Designing a nanobody against the chaperone SicA

The surface this nanobody covers on SicA, a chaperone protein from Morganellaceae, is built mostly from helices, with a short stretch of loop. It mixes leucines and aromatic rings with charged and polar side chains. Nothing here is measured in a lab: the structures are computed, and each effect is judged from the modelled interface.

The target sequence: MEQQNTTNRNDNNTDAQLDEYTELVTEALQQGTSLKDLEGIPAELMDGVYRFAYDFYQQGKLEEAETFFRFLCLYDFNNSDYIMGLGAVKQLQKQYETALDLYALAYIHGDNDYRPMFYGGQCNLIIGEKEKAKYCFQKVYQHSSEQELKNRAQAYLELLTTSPSNDDNQG

The starting nanobody: QLQLVESGGGLVQAGGSLRLSCTASGSAIAWGWFRQGPGKEREFVAYILVHAGFTYYADSVKGRFTISRDNAKNTLYLQMNSLKSEDTAVYYCAAILFGSKEFSVWGKGTRVTVSS

Predicted complex (target, then binder):
Amino acid sequence: MEQQNTTNRNDNNTDAQLDEYTELVTEALQQGTSLKDLEGIPAELMDGVYRFAYDFYQQGKLEEAETFFRFLCLYDFNNSDYIMGLGAVKQLQKQYETALDLYALAYIHGDNDYRPMFYGGQCNLIIGEKEKAKYCFQKVYQHSSEQELKNRAQAYLELLTTSPSNDDNQG
Amino acid sequence: QLQLVESGGGLVQAGGSLRLSCTASGSAIAWGWFRQGPGKEREFVAYILVHAGFTYYADSVKGRFTISRDNAKNTLYLQMNSLKSEDTAVYYCAAILFGSKEFSVWGKGTRVTVSS
Repeated sequence: MEQQNTTNRNDNNTDAQLDEYTELVTEALQQGTSLKDLEGIPAELMDGVYRFAYDFYQQGKLEEAETFFRFLCLYDFNNSDYIMGLGAVKQLQKQYETALDLYALAYIHGDNDYRPMFYGGQCNLIIGEKEKAKYCFQKVYQHSSEQELKNRAQAYLELLTTSPSNDDNQG
Repeated sequence: QLQLVESGGGLVQAGGSLRLSCTASGSAIAWGWFRQGPGKEREFVAYILVHAGFTYYADSVKGRFTISRDNAKNTLYLQMNSLKSEDTAVYYCAAILFGSKEFSVWGKGTRVTVSS
């Protein structure tokens, strides 16, 4: 049983792995690595890059998350999860129109996945596009197979269909 | 209503280059190019996201075609290099509005013929 005590070795291996991934991602994005060079990368390695990207996102390290998600999108531009991740980073950076572009692309590449429509609804609401936001949440409510997402969309729809006069009276 | 007008098609020899243009009367989330060869179904060529700037290409054109846009002129371009006879098609400019699963606005098309 080799493990390891090994907390130092696990930490060092994890840090080394992150450093290795960071170098790969940075070089590919900066030097315009050929798409042919990307063809041979194992799916397991890309799963690792995705996990680090998600971890950066959860930590609020948005520049690092963006860098990793951009590489993931370069590797597989048909992967709606990668595109969604970049959209989420852009939304947190308050780049809502860019996020909307990415969510639209994720929706196209997804199969019966209404998460991009839901997050697009949030972006539209924030930028003052109430009718577009309502449209997005209606689509989620009507068509999503995920009950929690439908419930969240319904909550937004109830808010958006509430009379502004009632809200103004409440003050 | 968003309207798209293509131009730049023509006859070109194999190995040659051609640049297509598409001018829009409004805005969209994404713009793209499709093509329909003789006796074939319409197929995707490339698209670009308006704000994010991301581009995506069909495998058959990667490395040979480049999509770009000029925001000031509201114009989309497709630079086609190293043309092959199988690139012969009517090329359509198309746009996506948010919330659609399909390209919903289409141009009339411009014809490209690649001779051997």

Each mutant is made from the running best and compared with it. Edits are always to the binder, whose residues are numbered sequentially rather than by an antibody scheme.

1. Problem: The starting design cannot be placed reliably on SicA, so binder Ser100 has no contacts to describe. What does S100E do? Solution: Predicted binding is stronger, and this mutant becomes the running best. Glu100 only grazes target Ile108, too little to explain the gain.

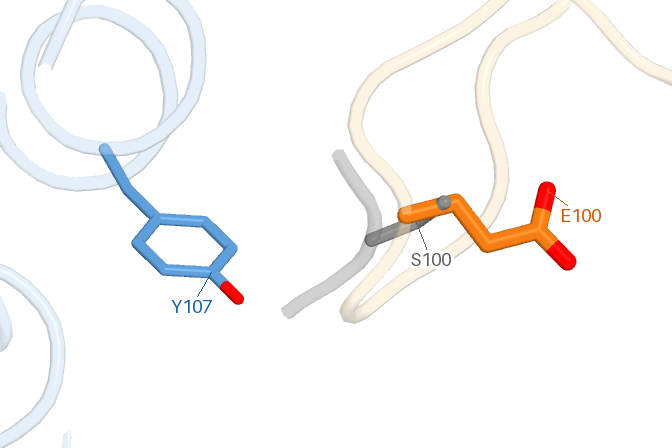
S100E with target Tyr107; close-ups show the old side chain in gray, the new one in orange and target residues in blue. In every panel, a dashed line is a polar contact in that particular model; the discussion ignores those that don't recur across predictions.

2. Problem: Binder His51 rests against target Glu97 and Asp101, with a backbone hydrogen bond to the latter. How does H51L fare? Solution: It is predicted to be strongly deleterious and is dropped. The binder no longer has a dependable placement, perhaps because a purely hydrophobic side chain suits these acidic neighbours poorly.

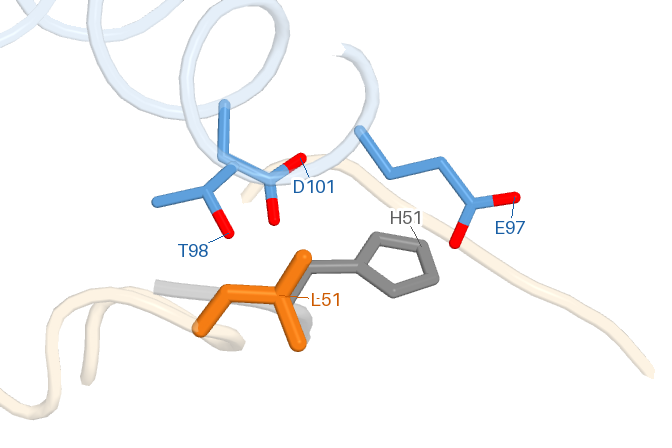
H51L beside target Glu97, Thr98 and Asp101.

3. Problem: What if H51G removes the side chain that lies against target Glu97 and Asp101? Solution: The calculation disfavors it, so His51 stays. Gly51 keeps the backbone hydrogen bond but loses the packing, a likely cost. Binder Phe54 also trades target Leu102 for Leu105, and binder Lys101 loses its hydrogen bond to the backbone of target Tyr107.

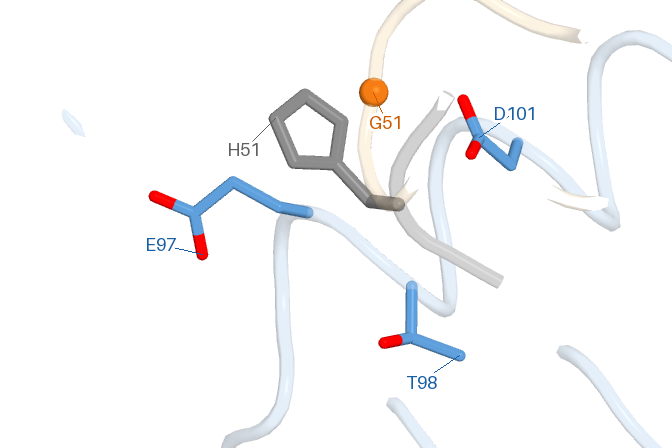
H51G with target Glu97, Thr98 and Asp101.

4. Problem: Binder Ala52 touches target Leu102 and makes a backbone hydrogen bond to target Asp101. What follows from A52K? Solution: Predicted binding is weaker, and Ala52 remains. The binder's position becomes uncertain. A long, charged lysine may not fit beside Leu102, even with an acid nearby.

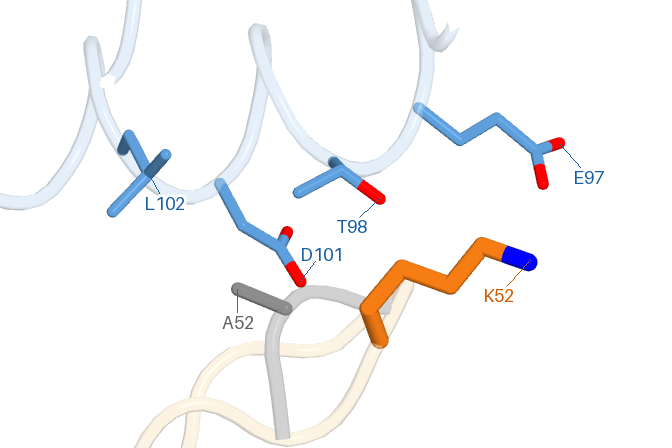
A52K among target Glu97, Thr98, Asp101 and Leu102.

5. Problem: Binder Phe54 sits against target Cys73, Phe77, Leu86 and Leu102. What happens when F54G removes its ring? Solution: The edit is predicted to be neutral, and the running best is unchanged. Gly54 merely brushes target Asp101, which suggests that the ring brings little net benefit despite its contacts.

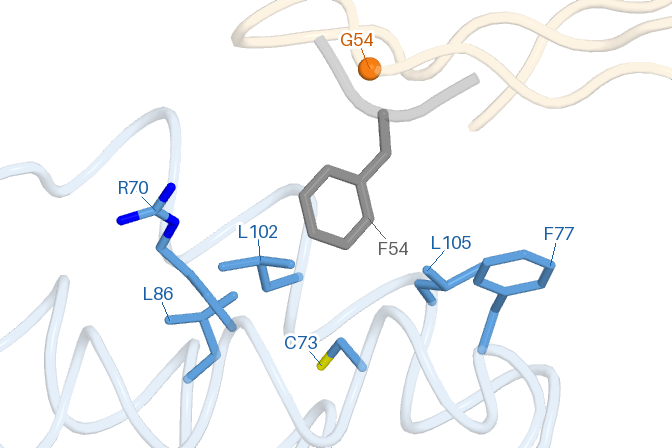
F54G with target residues including Cys73, Phe77, Leu86 and Leu102.

6. Problem: Binder Gly99 lightly touches target Tyr107 and Tyr135. What is the effect of G99S? Solution: It is predicted to destabilize the complex greatly and is discarded. No reliable arrangement emerges. The binder loop may need a backbone shape that glycine adopts easily, or may lack room for a side chain.

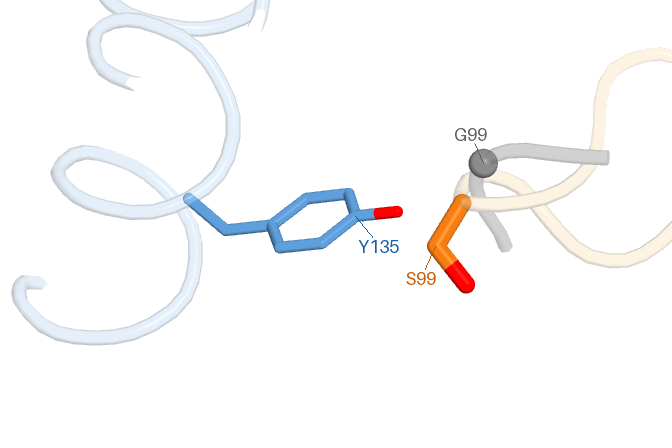
G99S near target Tyr135.

7. Problem: H51S puts a small hydroxyl group where binder His51 meets target Glu97 and Asp101. How does it compare? Solution: Predicted binding weakens, so histidine is retained. The model cannot settle where the binder sits. Polarity alone apparently does not replace histidine's packing in this design.

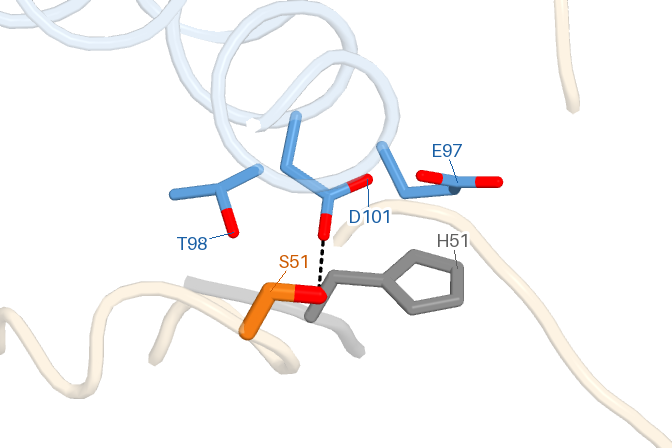
H51S alongside target Glu97, Thr98 and Asp101.

8. Problem: Binder Leu49 lies against target Asp101 and Leu105. What does L49E bring? Solution: This edit is predicted to be very harmful and is left behind. There is no trustworthy placement to inspect, but glutamate probably both repels Asp101 and gives up hydrophobic contact with Leu105.

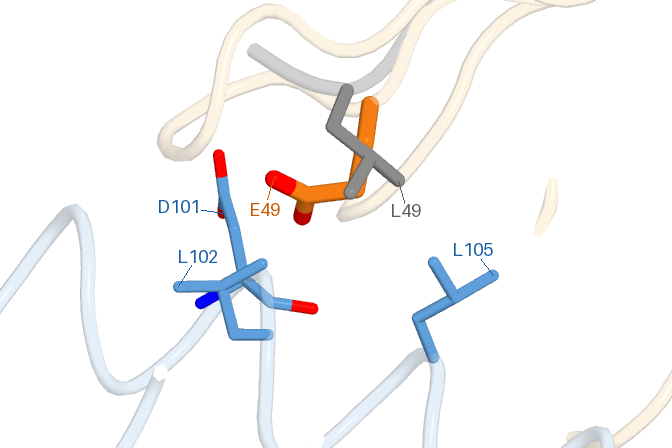
L49E laid onto the earlier design's pose, with target Asp101, Leu102 and Leu105.

9. Problem: Binder His51 contacts target Glu97 and Asp101, while binder Phe54 contacts target Cys73, Phe77, Leu86 and Leu102. What do H51Y and F54Y do together? Solution: The pair is strongly disfavored by the calculation, and neither edit is kept. The binding geometry becomes uncertain. Added bulk could be responsible, though this mutant cannot separate the two edits.

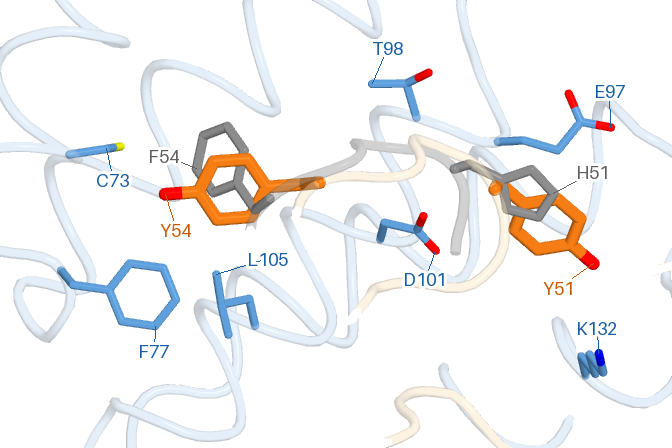
H51Y and F54Y with target residues including Cys73, Phe77, Glu97 and Asp101.

10. Problem: Binder Tyr56 leans on target Phe77. What comes of removing its hydroxyl with Y56F? Solution: The change is predicted to be harmless, but brings no gain and is not adopted. Phe56 touches target Phe77 and Leu105, while binder Lys101 loses its hydrogen bond to target Tyr107. The hydroxyl seems dispensable here.

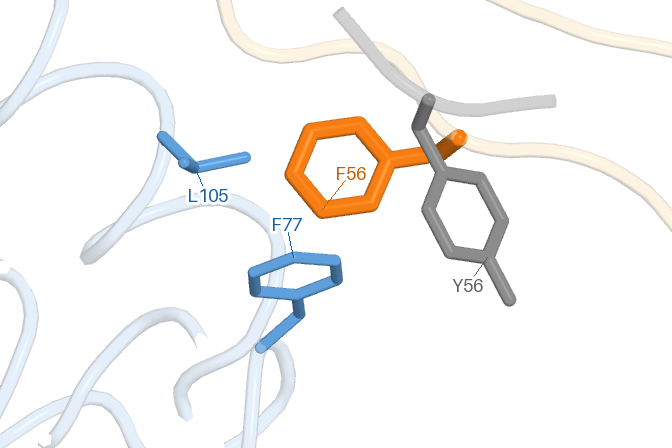
Y56F next to target Phe77 and Leu105.

11. Problem: F54Y alone adds a hydroxyl to the binder ring that meets target Cys73, Phe77, Leu86 and Leu102. What is the result? Solution: It is predicted to be deleterious, so Phe54 stays. Of those partners Tyr54 keeps only Phe77, and the bond from binder Lys101 to target Tyr107 is lost. In this pose, the hydroxyl may be awkward to accommodate among nonpolar residues.

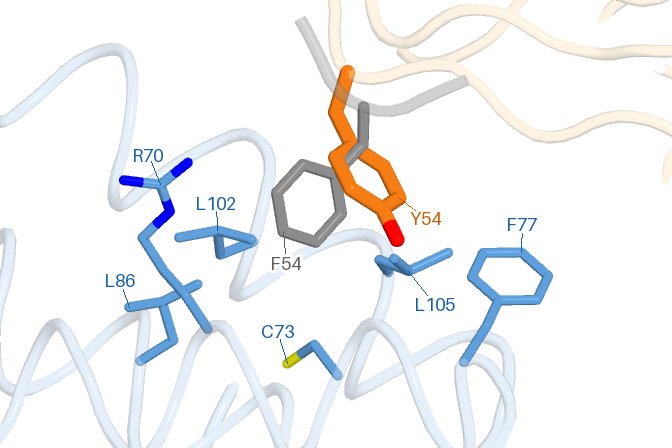
F54Y with target Arg70, Cys73, Phe77, Leu86, Leu102 and Leu105.

12. Problem: Binder Tyr47 presses against target Phe77 and Leu105. How does Y47I perform? Solution: The edit is predicted to destabilize the complex and is set aside. The binder cannot be positioned with confidence. A shorter, branched isoleucine probably fails to span the surface that the flat ring covers.

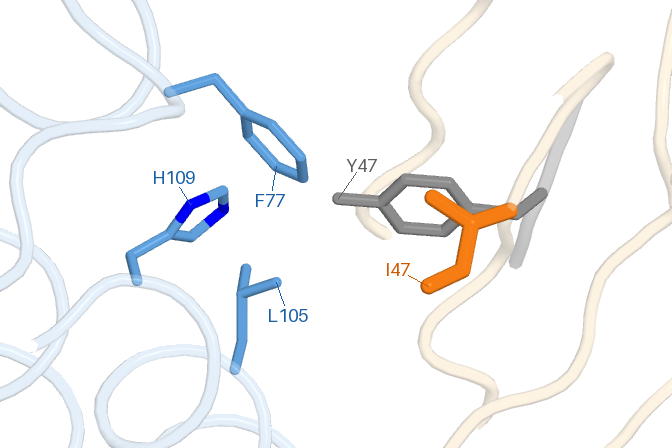
Y47I beside target Phe77, Leu105 and His109.

13. Problem: Binder Ile29 touches target Ala104. What happens with the polar substitution I29N? Solution: Predicted binding is much stronger, giving a new running best. Asn29 still touches Ala104 and now contacts and hydrogen bonds to target Asp101. The pose shifts: binder His51 gains a hydrogen bond to Asp101, binder Leu49 reaches target Leu102, and binder Phe54 leaves Leu102 and meets target Arg70. Binder Phe98 loses contact with target Lys132 and Tyr135. Better pairing around Asp101 plausibly outweighs these losses.

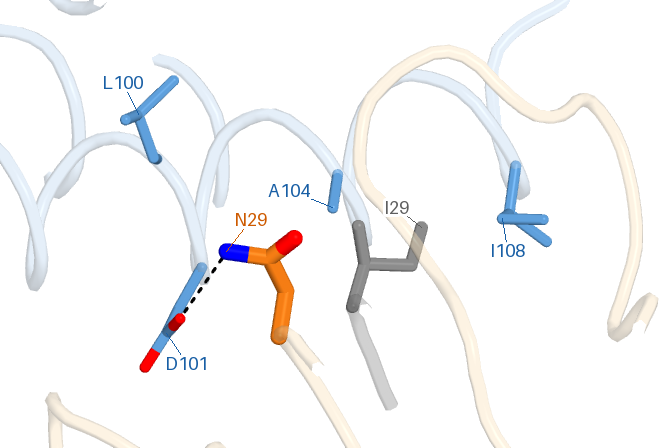
I29N with target Leu100, Asp101, Ala104 and Ile108.

14. Problem: Binder Phe54 now rests on target Arg70 and Leu86. What does F54M change? Solution: It is predicted to be beneficial and joins the running best. Met54 keeps only the Leu86 contact, and binder His51 gains a hydrogen bond to target Glu97. The flexible methionine may let the loop settle more comfortably against the acidic patch.

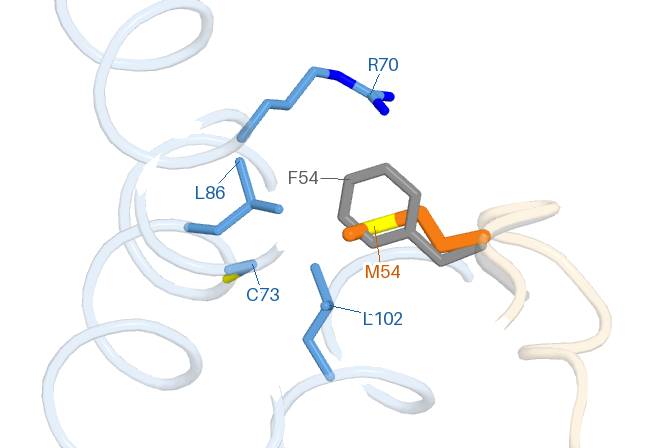
F54M among target Arg70, Cys73, Leu86 and Leu102.

15. Problem: Binder His51 hydrogen bonds to target Glu97 and Asp101, and binder Met54 touches target Leu86. How do H51S and M54Y fare together? Solution: The calculation favors the pair, and both are carried forward. Ser51 lies against target Glu97 and Thr98 and bonds to Asp101 through side chain and backbone. Tyr54 contacts and hydrogen bonds to target Lys90. The pose shifts, bringing binder Ala30 onto target Leu105, and binder Phe44 and Tyr47 onto target His109. Binder Asn29 leaves target Ala104, and binder Ala52 and Lys101 lose their hydrogen bonds to the target. Ser51 and Tyr54 are each disfavored in an earlier background, so their value probably depends on each other, on Asn29, or on both.

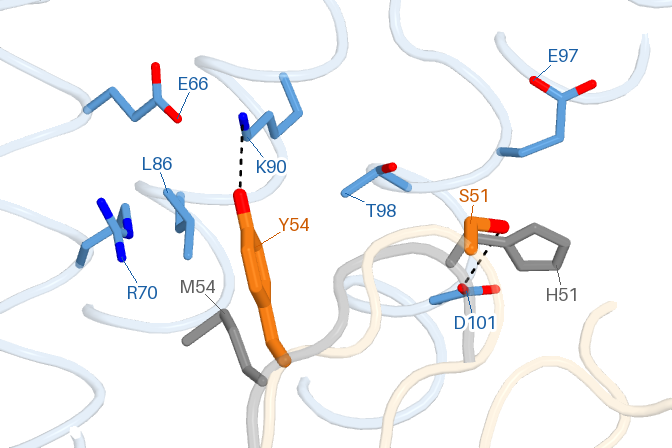
H51S and M54Y with target residues including Leu86, Lys90, Glu97, Thr98 and Asp101.

16. Problem: Binder Phe98 sits among target Leu100, Tyr103, Ala104, Pro116, Met117, Gly120 and Cys136. What does F98L do? Solution: Predicted binding is weaker, and Phe98 is kept. Leu98 reaches only target Tyr103, Ala104 and Met117, and binder Glu100 loses its packing against target Lys132. Leucine likely underfills this pocket.

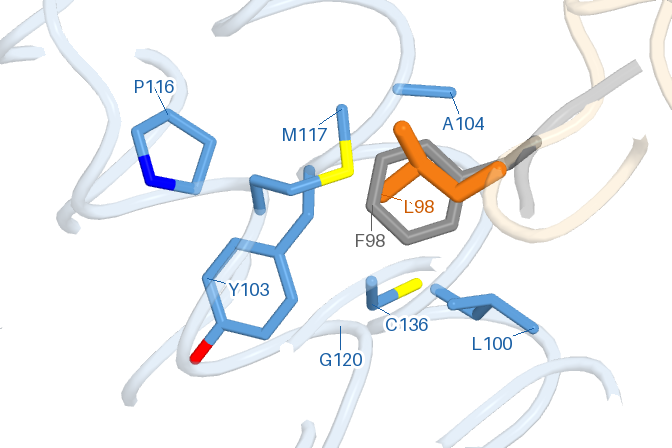
F98L with target Leu100, Tyr103, Ala104, Pro116, Met117, Gly120 and Cys136.

17. Problem: Binder Ser51 meets target Glu97, Thr98 and Asp101, while binder Tyr56 covers target Cys73, Leu74 and Phe77. What results from S51L with Y56D? Solution: The combination is predicted to be highly deleterious and is rejected. No dependable complex is modelled. Leucine removes a hydrogen bond donor beside acids, and aspartate puts charge on a hydrophobic patch; either or both could be responsible.

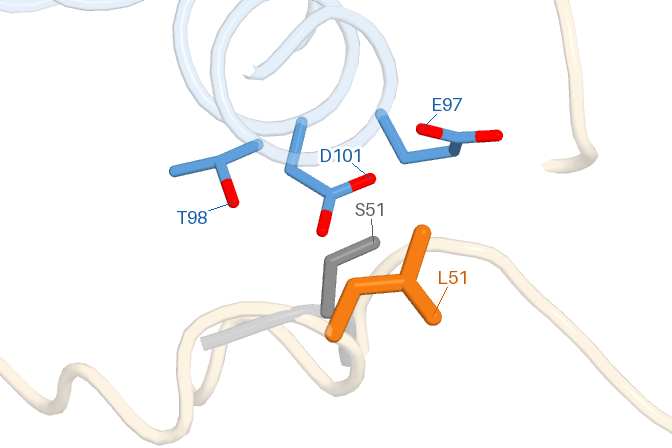
S51L laid onto the earlier design's pose, with target Glu97, Thr98 and Asp101.

The best design overall is mutant 15, whose predicted binding is far stronger than the start's and whose interface is modelled with confidence. Relative to the start, it carries I29N, H51S, F54Y and S100E.

Its sequence: QLQLVESGGGLVQAGGSLRLSCTASGSANAWGWFRQGPGKEREFVAYILVSAGYTYYADSVKGRFTISRDNAKNTLYLQMNSLKSEDTAVYYCAAILFGEKEFSVWGKGTRVTVSS

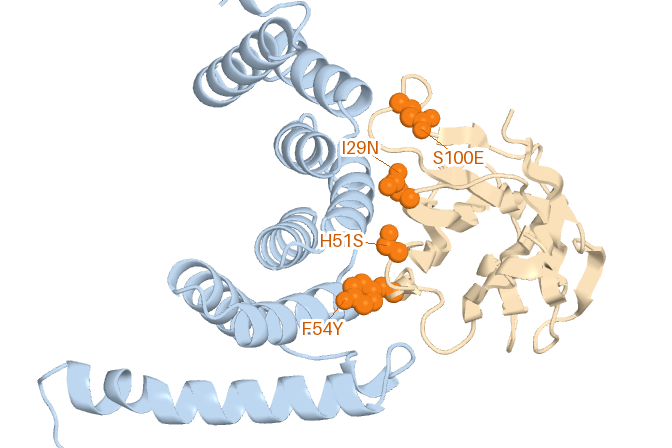
The whole final complex, with the target in pale blue, the binder in pale orange and side chains that differ from the start as orange spheres.

So what does SicA want from a binder? The predictions favor hydrogen bond partners around target Asp101, supplied here by binder Asn29, Ser51 and a backbone bond from Val50. Binder positions 51 and 54 are best chosen together: histidine leads at 51 in the earlier pose, but with Asn29 present the favored combination is Ser51 plus Tyr54, which reaches target Lys90. An acid suits binder position 100, where glutamate forms a salt bridge with target Lys132 in the final model.

The predictions also favor broad hydrophobic cover. Binder Phe98 fills the pocket around target Tyr103 and Met117, binder Tyr47 spans target Phe77, Leu105 and His109, and binder Leu49 meets target Leu102 and Leu105. At binder position 56, either aromatic ring tested lies against target Phe77. Binder Ile96 and Phe103 cover target Ile108, although no mutant tests them.

On the binder, the calculations argue against an acid at 49, leucine or glycine at 51, lysine at 52, serine in place of Gly99, and smaller aliphatic side chains in place of the rings at 47 and 98.